Target, an MpsC family protein of the Na-translocating system from Virgibacillus alimentarius: MLRTSKQKNAIDKREVIRIYNQINQEIYDTGISQQKIEISENSLMIFAVHKRVEALKILRDNYPELVSYGNTALFTEFKAKLKENIEDLTGMNIMSILMDYDAATQHSCDIIYFDKNIQNK

Starting binder, a nanobody (VHH) of 123 residues: QVQLVESGGGLAQAGGSLRLSCAASGRTFSIYSVAWFRQPPGKEREFVAAGTKSGALTYYADSVKGRFTISRDNAKNTVYLQMNSLKPEDTAVYYCAADVLRDEDTGELEPYWGQGTQVTVSS

Predicted starting complex, target first:
């Protein structure tokens, strides 16, 4: 059985959006209100506006370090799922994912670095 | 109203086991995050274990790591704390605490605490 996945000259943004939204729903149980994807040489950038539920919110006042641990765990799981699904989608190797989220404005950024150029693959 | 109810406490011998349950009652709200705490006699309440809905976090206090296991049954809105190799210093009132997702559209969480269940471990 032969597949023609080698014909991908650019990453399919529609599939990236679908994957990101699925992971966000699984981990944060919320939707995404705005999203933008940029591709530049070896990087794929995902910008989104969405609410992220705070892990262990009940502990905020008395155990803020545990809340921080919980939020970090959700970040780590999101990153791991994103890496796995994007590598499966593209057949490419991801070198690094950098993620950040500004809770005050609900803006997130995910920068995915591949080990080679992805614009004209 | 959502209520959290702990059960499964009681008297155990050192080296024995108990399984605590924390069940949500009332409406079918989703328990997002859960934590177990305990208050030993004459001491302040301390953290025991926590878990998130996704399973991304399962964290245990050093004093219980390897002996206690947190688990959950989302279909029943129930969380468990399996306590093995019990020690007299595990004697405490055990509380479950949870963030409950009230509104899927806003992602708004409300915190709830259970009433506590007594665990007594004798030598």
């Amino acid at each position: 059985m032969l597949r023609t996945s080698k014909q991908k000259n650019a990453i399919d943004k529609r599939e990236v959006i679908r994957i990101y939204n699925q992971i966000n729903q699984e981990i944060y149980d919320t939707g995404i209100s705005q999203q933008k994807i940029e591709i530049s040489e070896n990087s794929l950038m995902i910008f989104a506006v969405h609410k992220r539920v705070e892990a262990l919110k009940i502990l905020r006042d008395n155990y803020p370090e545990l809340v921080s641990y919980g939020n970090t765990a959700l970040f780590t799981e999101f990153k791991a799922k994103l890496k796995e699904n994007i590598e499966d989608l593209t057949g490419m190797n991801i070198m690094s994912i950098l993620m950040d989220y500004d809770a005050a404005t609900q803006h997130s950024c995910d920068i995915i670095y591949f080990d080679k150029n992805i614009q004209n693959k | 109203q959502v209520q959290l109810v702990e059960s499964g406490g009681g008297l155990a011998q050192a080296g024995g086991s108990l399984r605590l349950s924390c069940a949500a009652s009332g409406r079918t709200f989703s328990i997002y995050s859960v934590a177990w705490f305990r208050q030993p006699p004459g001491k302040e309440r301390e953290f025991v274990a926590a878990g998130t809905k996704s399973g991304a976090l399962t964290y245990y206090a050093d004093s219980v790591k390897g002996r206690f296991t947190i688990s959950r049954d989302n279909a029943k809105n129930t969380v468990y704390l399996q306590m093995n190799s019990l020690k007299p210093e595990d004697t405490a009132v055990y509380y479950c605490a949870a963030d409950v997702l009230r509104d899927e559209d806003t992602g708004e969480l409300e915190p709830y605490w259970g009433q506590g269940t007594q665990v007594t471990v004798s030598s």

The site is largely helical. The target offers a hydrophobic surface made of Val53, Leu56, Ile58, Leu59, Tyr63, Leu66 and Leu74, along with the acidic Glu77 and a helix end, Gln25 to Tyr28, that leads into a loop at Asp29, Thr30 and Gly31. The starting binder meets it with all three CDRs and part of the framework. Residues are numbered sequentially along each chain, not by an antibody scheme. All structures and outcomes here are computed predictions, untested by experiment.

In the Tyr32Met variant, recognition of the target is predicted to be better than in the starting design. The binder's Tyr32, in CDR1, hydrogen-bonds to the backbone of target Ile27 and rests against Val53 and Leu74. Methionine lies against target Tyr28 and Asp29 instead. Among other shifts, binder Glu104 gains a backbone hydrogen bond with target Gly31, while binder Leu109 loses its backbone bond to target Lys57. The flexible side chain may let the binder settle better against the Asp29 loop. This candidate becomes the running best.

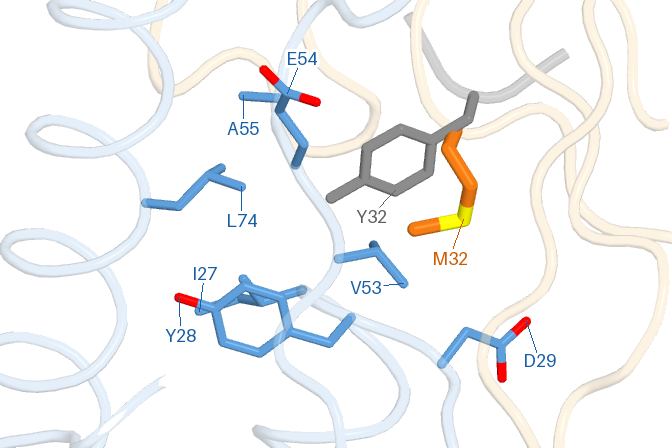
Tyr32Met near target Ile27, Tyr28, Asp29, Val53 and Leu74, with the old side chain gray, the new one orange and target residues blue. Only one of the repeated predictions is pictured each time, with dashes for its possible hydrogen bonds; some don't hold up in repeat predictions, and the text doesn't count them.

With Ser33Val and Tyr59His together, predicted affinity is far below that of the running best. Binder Ser33, in CDR1, touches target Leu56 and hydrogen-bonds to its backbone, while Tyr59, in CDR2, covers target Leu66. The candidate has no reliable bound structure. Valine lacks the hydroxyl for that bond, and histidine is a more polar partner for leucine, so either could be responsible.

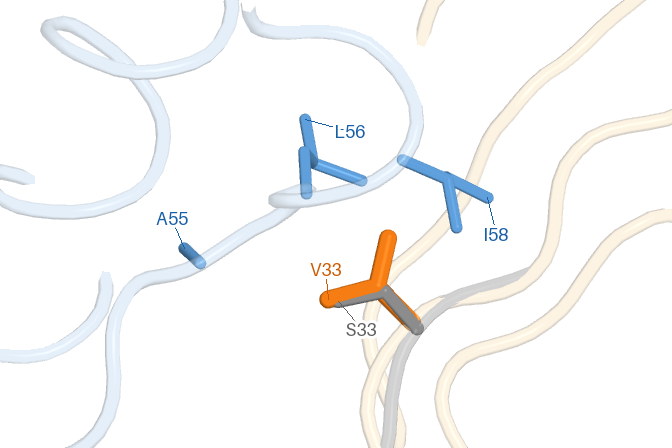
Ser33Val, with the variant laid onto the earlier design's pose, beside target Ala55, Leu56 and Ile58.

Bearing Leu101Phe and Leu109Asp in CDR3, the binder is expected to bind the target much less strongly. Leu101 sits against target Asp29, which phenylalanine only grazes. Leu109 lies on target Val53 and Lys57, whereas aspartate hardly reaches the lysine despite its opposite charge. The backbone bond from binder Glu104 to target Gly31 also goes. Lost nonpolar packing is a plausible cause, though the mutations cannot be judged separately.

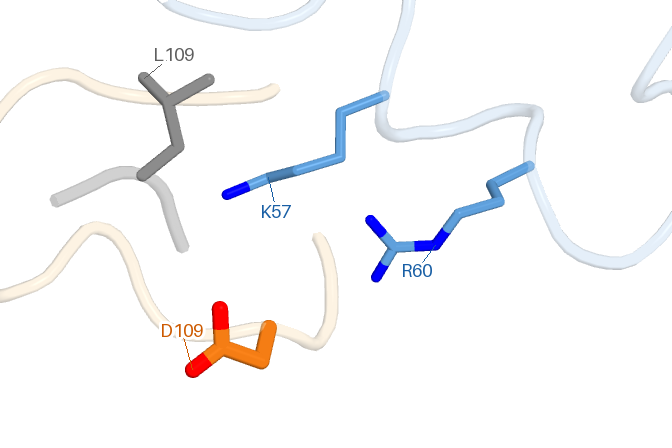
Leu109Asp, with the old binder laid onto the new pose, near target Lys57 and Arg60.

The next candidate carries Ser33Tyr and Lys53Gly; binding drops steeply, per the model. In the running best, Ser33 bonds to the backbone of target Leu56, and Lys53 in CDR2 forms a salt bridge with target Asp29 and a hydrogen bond to the Gln25 backbone. The variant cannot be placed on the target with confidence. Tyrosine may be too large for the serine's space, and glycine has no side chain to replace the lysine's bonds.

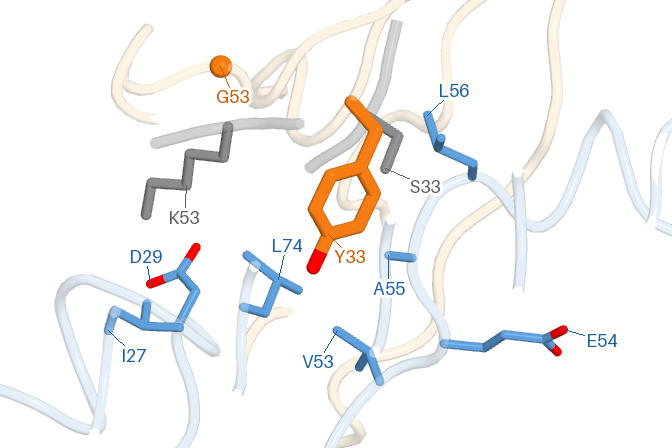
Ser33Tyr and Lys53Gly among target Ile27, Asp29, Val53, Leu56 and Leu74.

The Asp99Gln mutation is predicted to leave the binder far less able to bind the target. Asp99, in CDR3, nestles against target Lys57 and Ile58 and hydrogen-bonds to their backbone. With glutamine, no trustworthy pose emerges. A short, charged carboxylate is well suited to accepting bonds from neighbouring backbone NH groups, and the longer, neutral amide probably cannot match that arrangement.

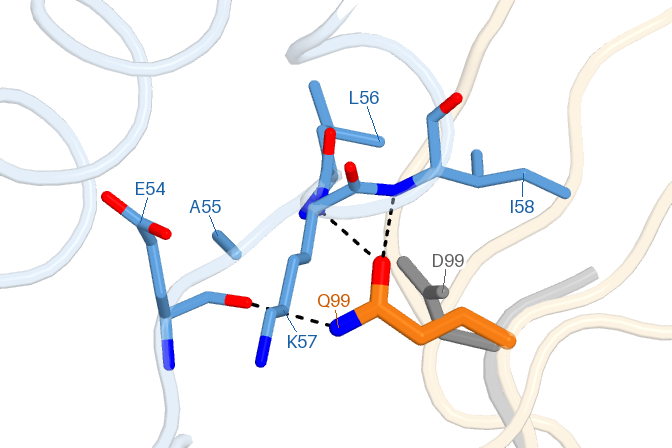
Asp99Gln beside the target stretch from Glu54 to Ile58.

In the Ala56Val variant, modelled recognition of the target is poorer. This CDR2 position contacts target Ala73 and Glu77 with either side chain, but the neighbouring binder Leu57 loses touch with target Gly70. The branched valine may hold the loop away from a helix that alanine can approach closely.

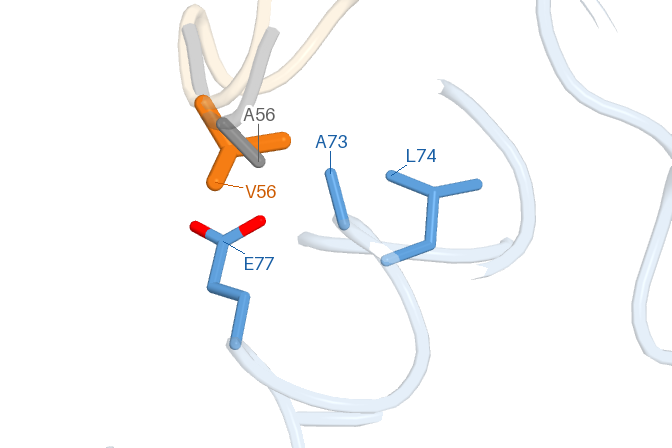
Ala56Val facing target Ala73, Leu74 and Glu77.

For Ala35Pro, computed affinity is sharply down. Binder Ala35, at the end of CDR1, sits against target Ile58 and Leu59, and the proline variant yields no dependable complex. Proline removes a backbone NH and restricts the chain's geometry, so it may distort the strand that faces these hydrophobic residues.

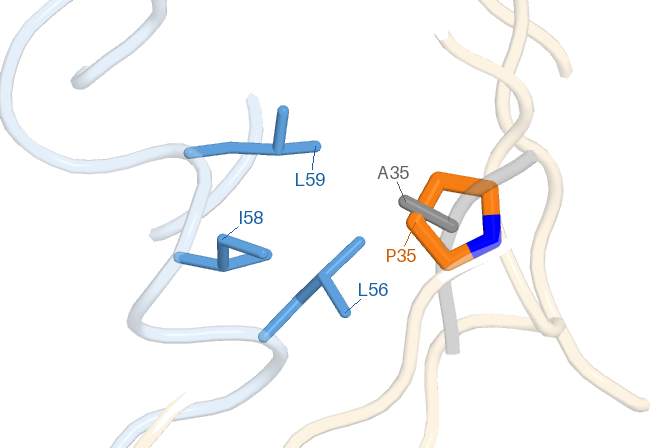
Ala35Pro near target Leu56, Ile58 and Leu59.

Bearing Gly107Met in CDR3, the binder is predicted to bind less strongly. Glycine only brushes target Thr30, Lys51 and Val53. Methionine packs against Thr30 and Lys51 and adds a backbone hydrogen bond to the lysine. Elsewhere, however, binder Met32 leaves target Tyr28, Thr52 leaves target Leu74, and Ser54 loses its bond to target Glu77. The local gain seems to cost the fit of the other two CDRs.

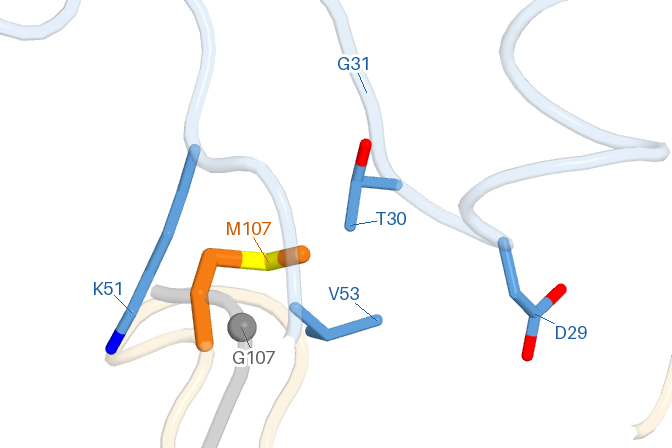
Gly107Met beside target Thr30, Lys51 and Val53.

Leu101Met and Glu104Gln are tried together in CDR3; binding rises, per the model. Methionine keeps the leucine's contact with target Asp29 and extends to Thr30 and Val53. Binder Glu104 holds a negative charge close to that same aspartate, whereas glutamine hydrogen-bonds to its side chain and backbone, giving up the backbone bond with target Gly31. Relief of repulsion and broader packing could both contribute. Both mutations join Met32 in the running best.

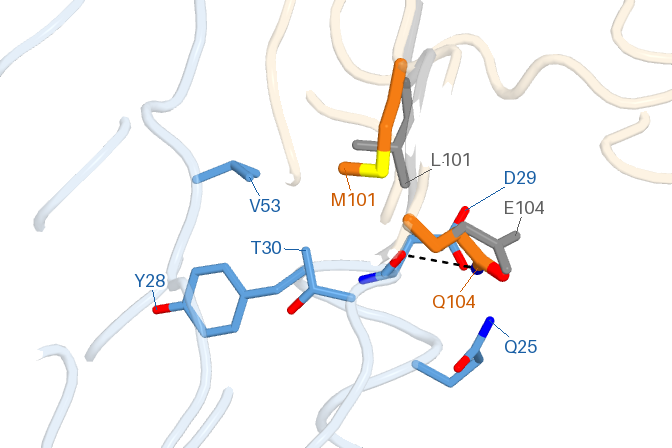
Leu101Met and Glu104Gln around target Tyr28, Asp29, Thr30 and Val53.

The Gln104Pro mutation is expected to leave the binder better able to bind the target. The glutamine's bonds to target Asp29 disappear, but proline rests on Thr30 and restores the backbone bond with Gly31. Binder Phe29 also comes into contact with target Asp29. Proline may steady CDR3 in a shape that pairs with the target's backbone, without the charge that glutamate brings. Pro104 is carried forward with Met32 and Met101.

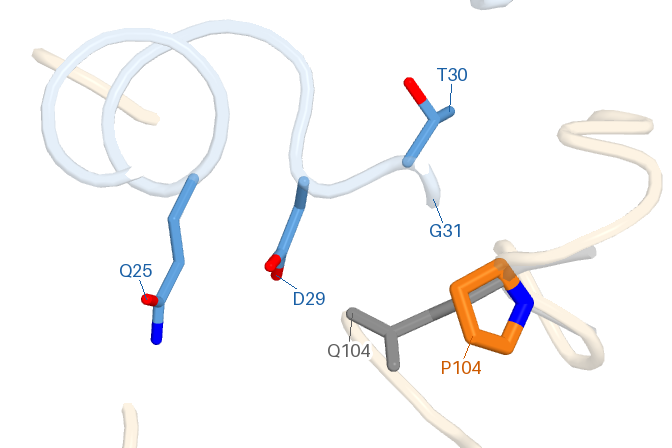
Gln104Pro next to target Gln25, Asp29, Thr30 and Gly31.

With Ala56Val on this new running best, predicted recognition of the target is poorer. Valine keeps the alanine's contacts with target Ala73 and Glu77, while binder Lys53 loses its bond to the backbone of target Glu26 and binder Ser54 parts from target Ile27. The losses differ from the earlier ones but again fall within CDR2, which suggests that extra bulk here displaces the loop.

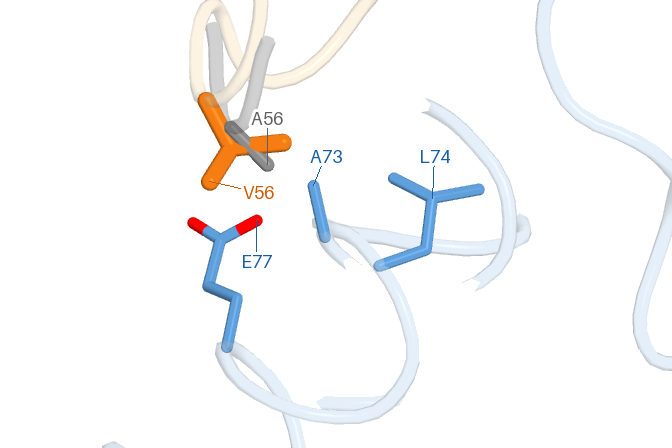
Ala56Val alongside target Ala73, Leu74 and Glu77.

For Ala56Val combined with Asp99Gln, predicted affinity is a long way down. Valine shifts from target Ala73 to Leu74 and still meets Glu77. Glutamine keeps the backbone bond to target Lys57 but not the one to Ile58, and CDR1 loses contacts with target Tyr28 and Asp29. The fall is larger than with valine alone, consistent with Asp99 serving as an anchor.

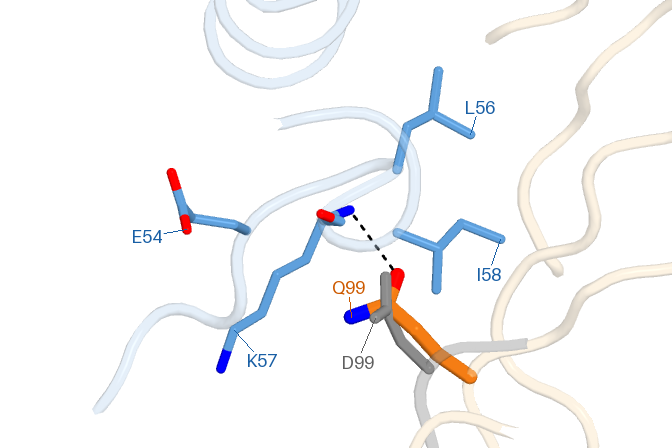
Asp99Gln near target Glu54, Leu56, Lys57 and Ile58.

Bearing Ser33Leu, the binder is modelled as binding far less strongly. Leucine still touches target Leu56, but the serine's hydrogen bond to that backbone is gone. Binder Phe29, Thr52 and Lys53 also lose contacts with target Asp29, Leu74 and Gln25, respectively. Although it faces a hydrophobic residue, this position appears to need a small side chain that can bond to the main chain.

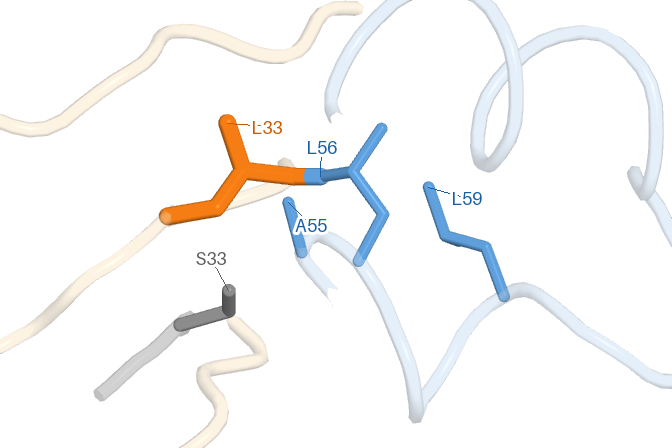
Ser33Leu beside target Ala55, Leu56 and Leu59.

Another candidate pairs Ala56Val with Pro111Tyr; modelled binding drops heavily. Valine trades target Ala73 for Leu74, and the tyrosine in CDR3 presses on target Ile58, which proline scarcely reaches. Meanwhile binder Phe29, Met32 and Thr52 come away from target Asp29, Tyr28 and Leu74, respectively. Valine alone costs less, so the tyrosine probably adds to the damage.

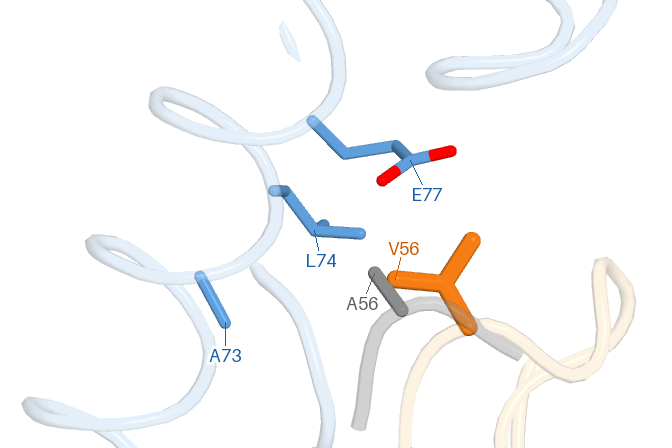
Ala56Val shown with target Ala73, Leu74 and Glu77.

Pro111Tyr by itself is predicted to leave the binder much less able to bind the target. Tyrosine again makes fuller contact with target Ile58, but binder Lys53 loses its bonds to the backbone of target Gln25 and Glu26 and its packing against Asp29. The large ring may tilt the binder, or the proline may be needed to shape CDR3.

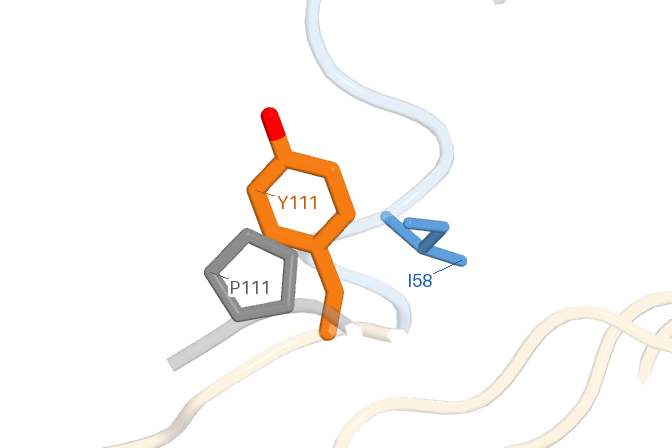
Pro111Tyr next to target Ile58.

In the Ser54Thr variant, predicted recognition of the target is about the same. Both side chains hydrogen-bond from CDR2 to target Glu77. Packing moves from target Ile27 to Glu26 and Glu77, and binder Lys53 and Pro104 no longer lean on target Asp29 and Thr30, respectively. The retained hydroxyl probably explains the tolerance. The running best keeps serine.

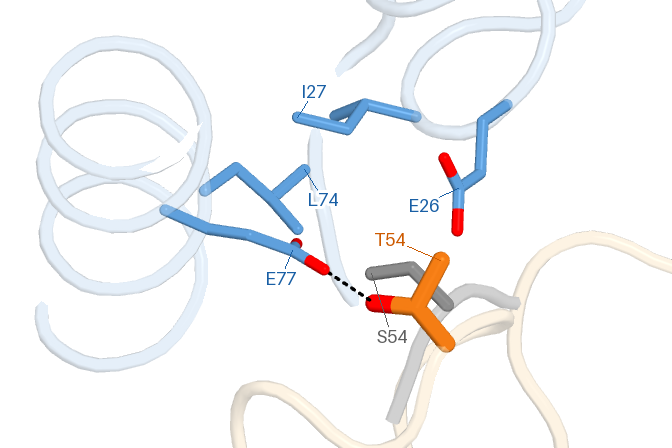
Ser54Thr among target Glu26, Ile27, Leu74 and Glu77.

With Pro104Gln and Pro111Tyr, computed affinity is greatly reduced. Glutamine bonds to the backbone of target Asp29, replacing the proline's contacts with Thr30 and Gly31. Tyrosine lies against target Ile58, and binder Lys53 suffers the same losses as with Pro111Tyr alone. That mutation could account for the fall, and returning to glutamine does not rescue it.

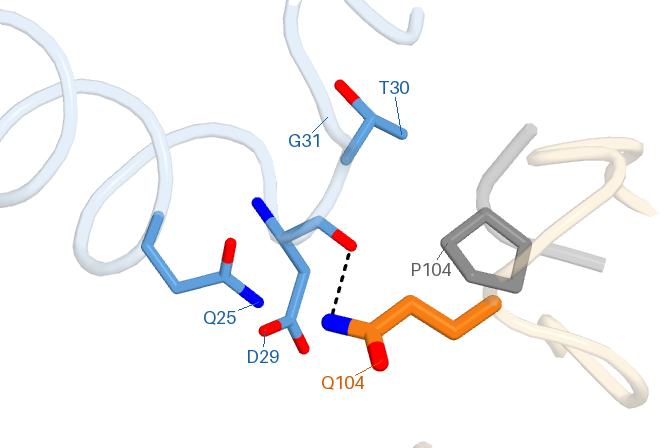
Pro104Gln near target Gln25, Asp29, Thr30 and Gly31.

Bearing Ser30Pro in CDR1, the binder is expected to bind less strongly. Serine hydrogen-bonds to target Asp29, which proline only skims. Binder Phe29 also leaves that aspartate, Met32 leaves target Tyr28, and Lys53 loses its bond to target Gln25. Both the missing hydroxyl and a stiffer backbone may play a part.

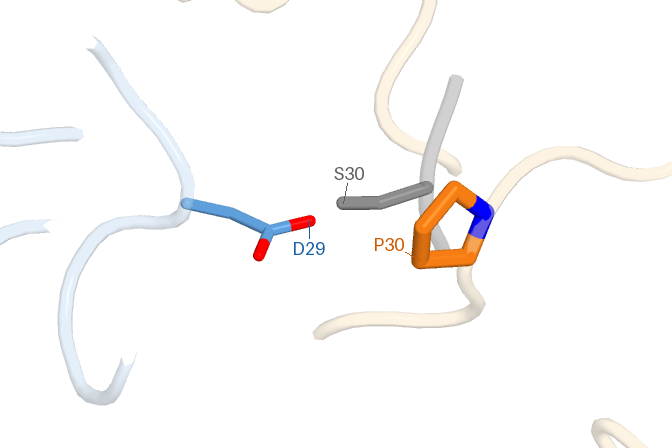
Ser30Pro beside target Asp29.

The best design overall carries Tyr32Met, Leu101Met and Glu104Pro. It is predicted to bind far better than the starting design, and its interface is modelled with confidence.

Final binder: QVQLVESGGGLAQAGGSLRLSCAASGRTFSIMSVAWFRQPPGKEREFVAAGTKSGALTYYADSVKGRFTISRDNAKNTVYLQMNSLKPEDTAVYYCAADVMRDPDTGELEPYWGQGTQVTVSS

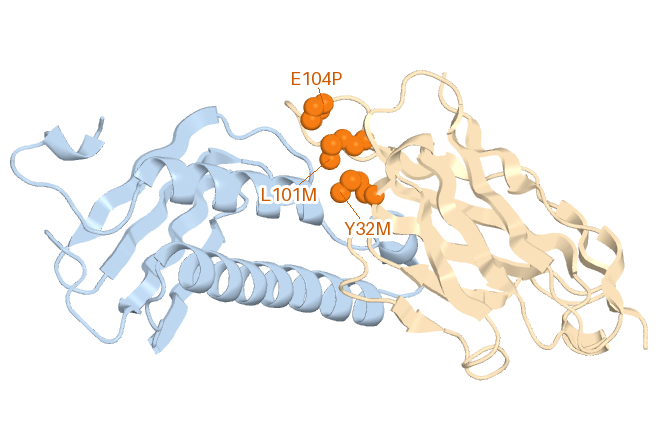
The whole final complex, with the target pale blue, the binder pale orange and the side chains that differ from the start as orange spheres.

The predictions favor a binder that meets the backbone of target Leu56 to Ile58 with short polar side chains, Ser33 and Asp99. Around them, binder Ala35, Phe37, Phe47, Tyr59 and Leu109 cover the hydrophobic surface, although of these only Ala35 is varied on its own. Along target Tyr28 to Gly31, they favor flexible methionine at binder position 32, serine at 30 and an uncharged residue at 104, preferably proline; methionine at 101 is supported only as part of a pair. In CDR2, the preferred design keeps Lys53 against target Asp29, a serine or threonine hydroxyl at 54 for target Glu77, and a small alanine at 56.

The same predictions argue against added bulk at binder positions 33, 56, 107 and 111, glutamine at 99, proline at 30 or 35, and probably a negative charge beside target Asp29. A larger side chain that gains a local contact is a poor trade here when it loosens the hold of CDR1 or CDR2.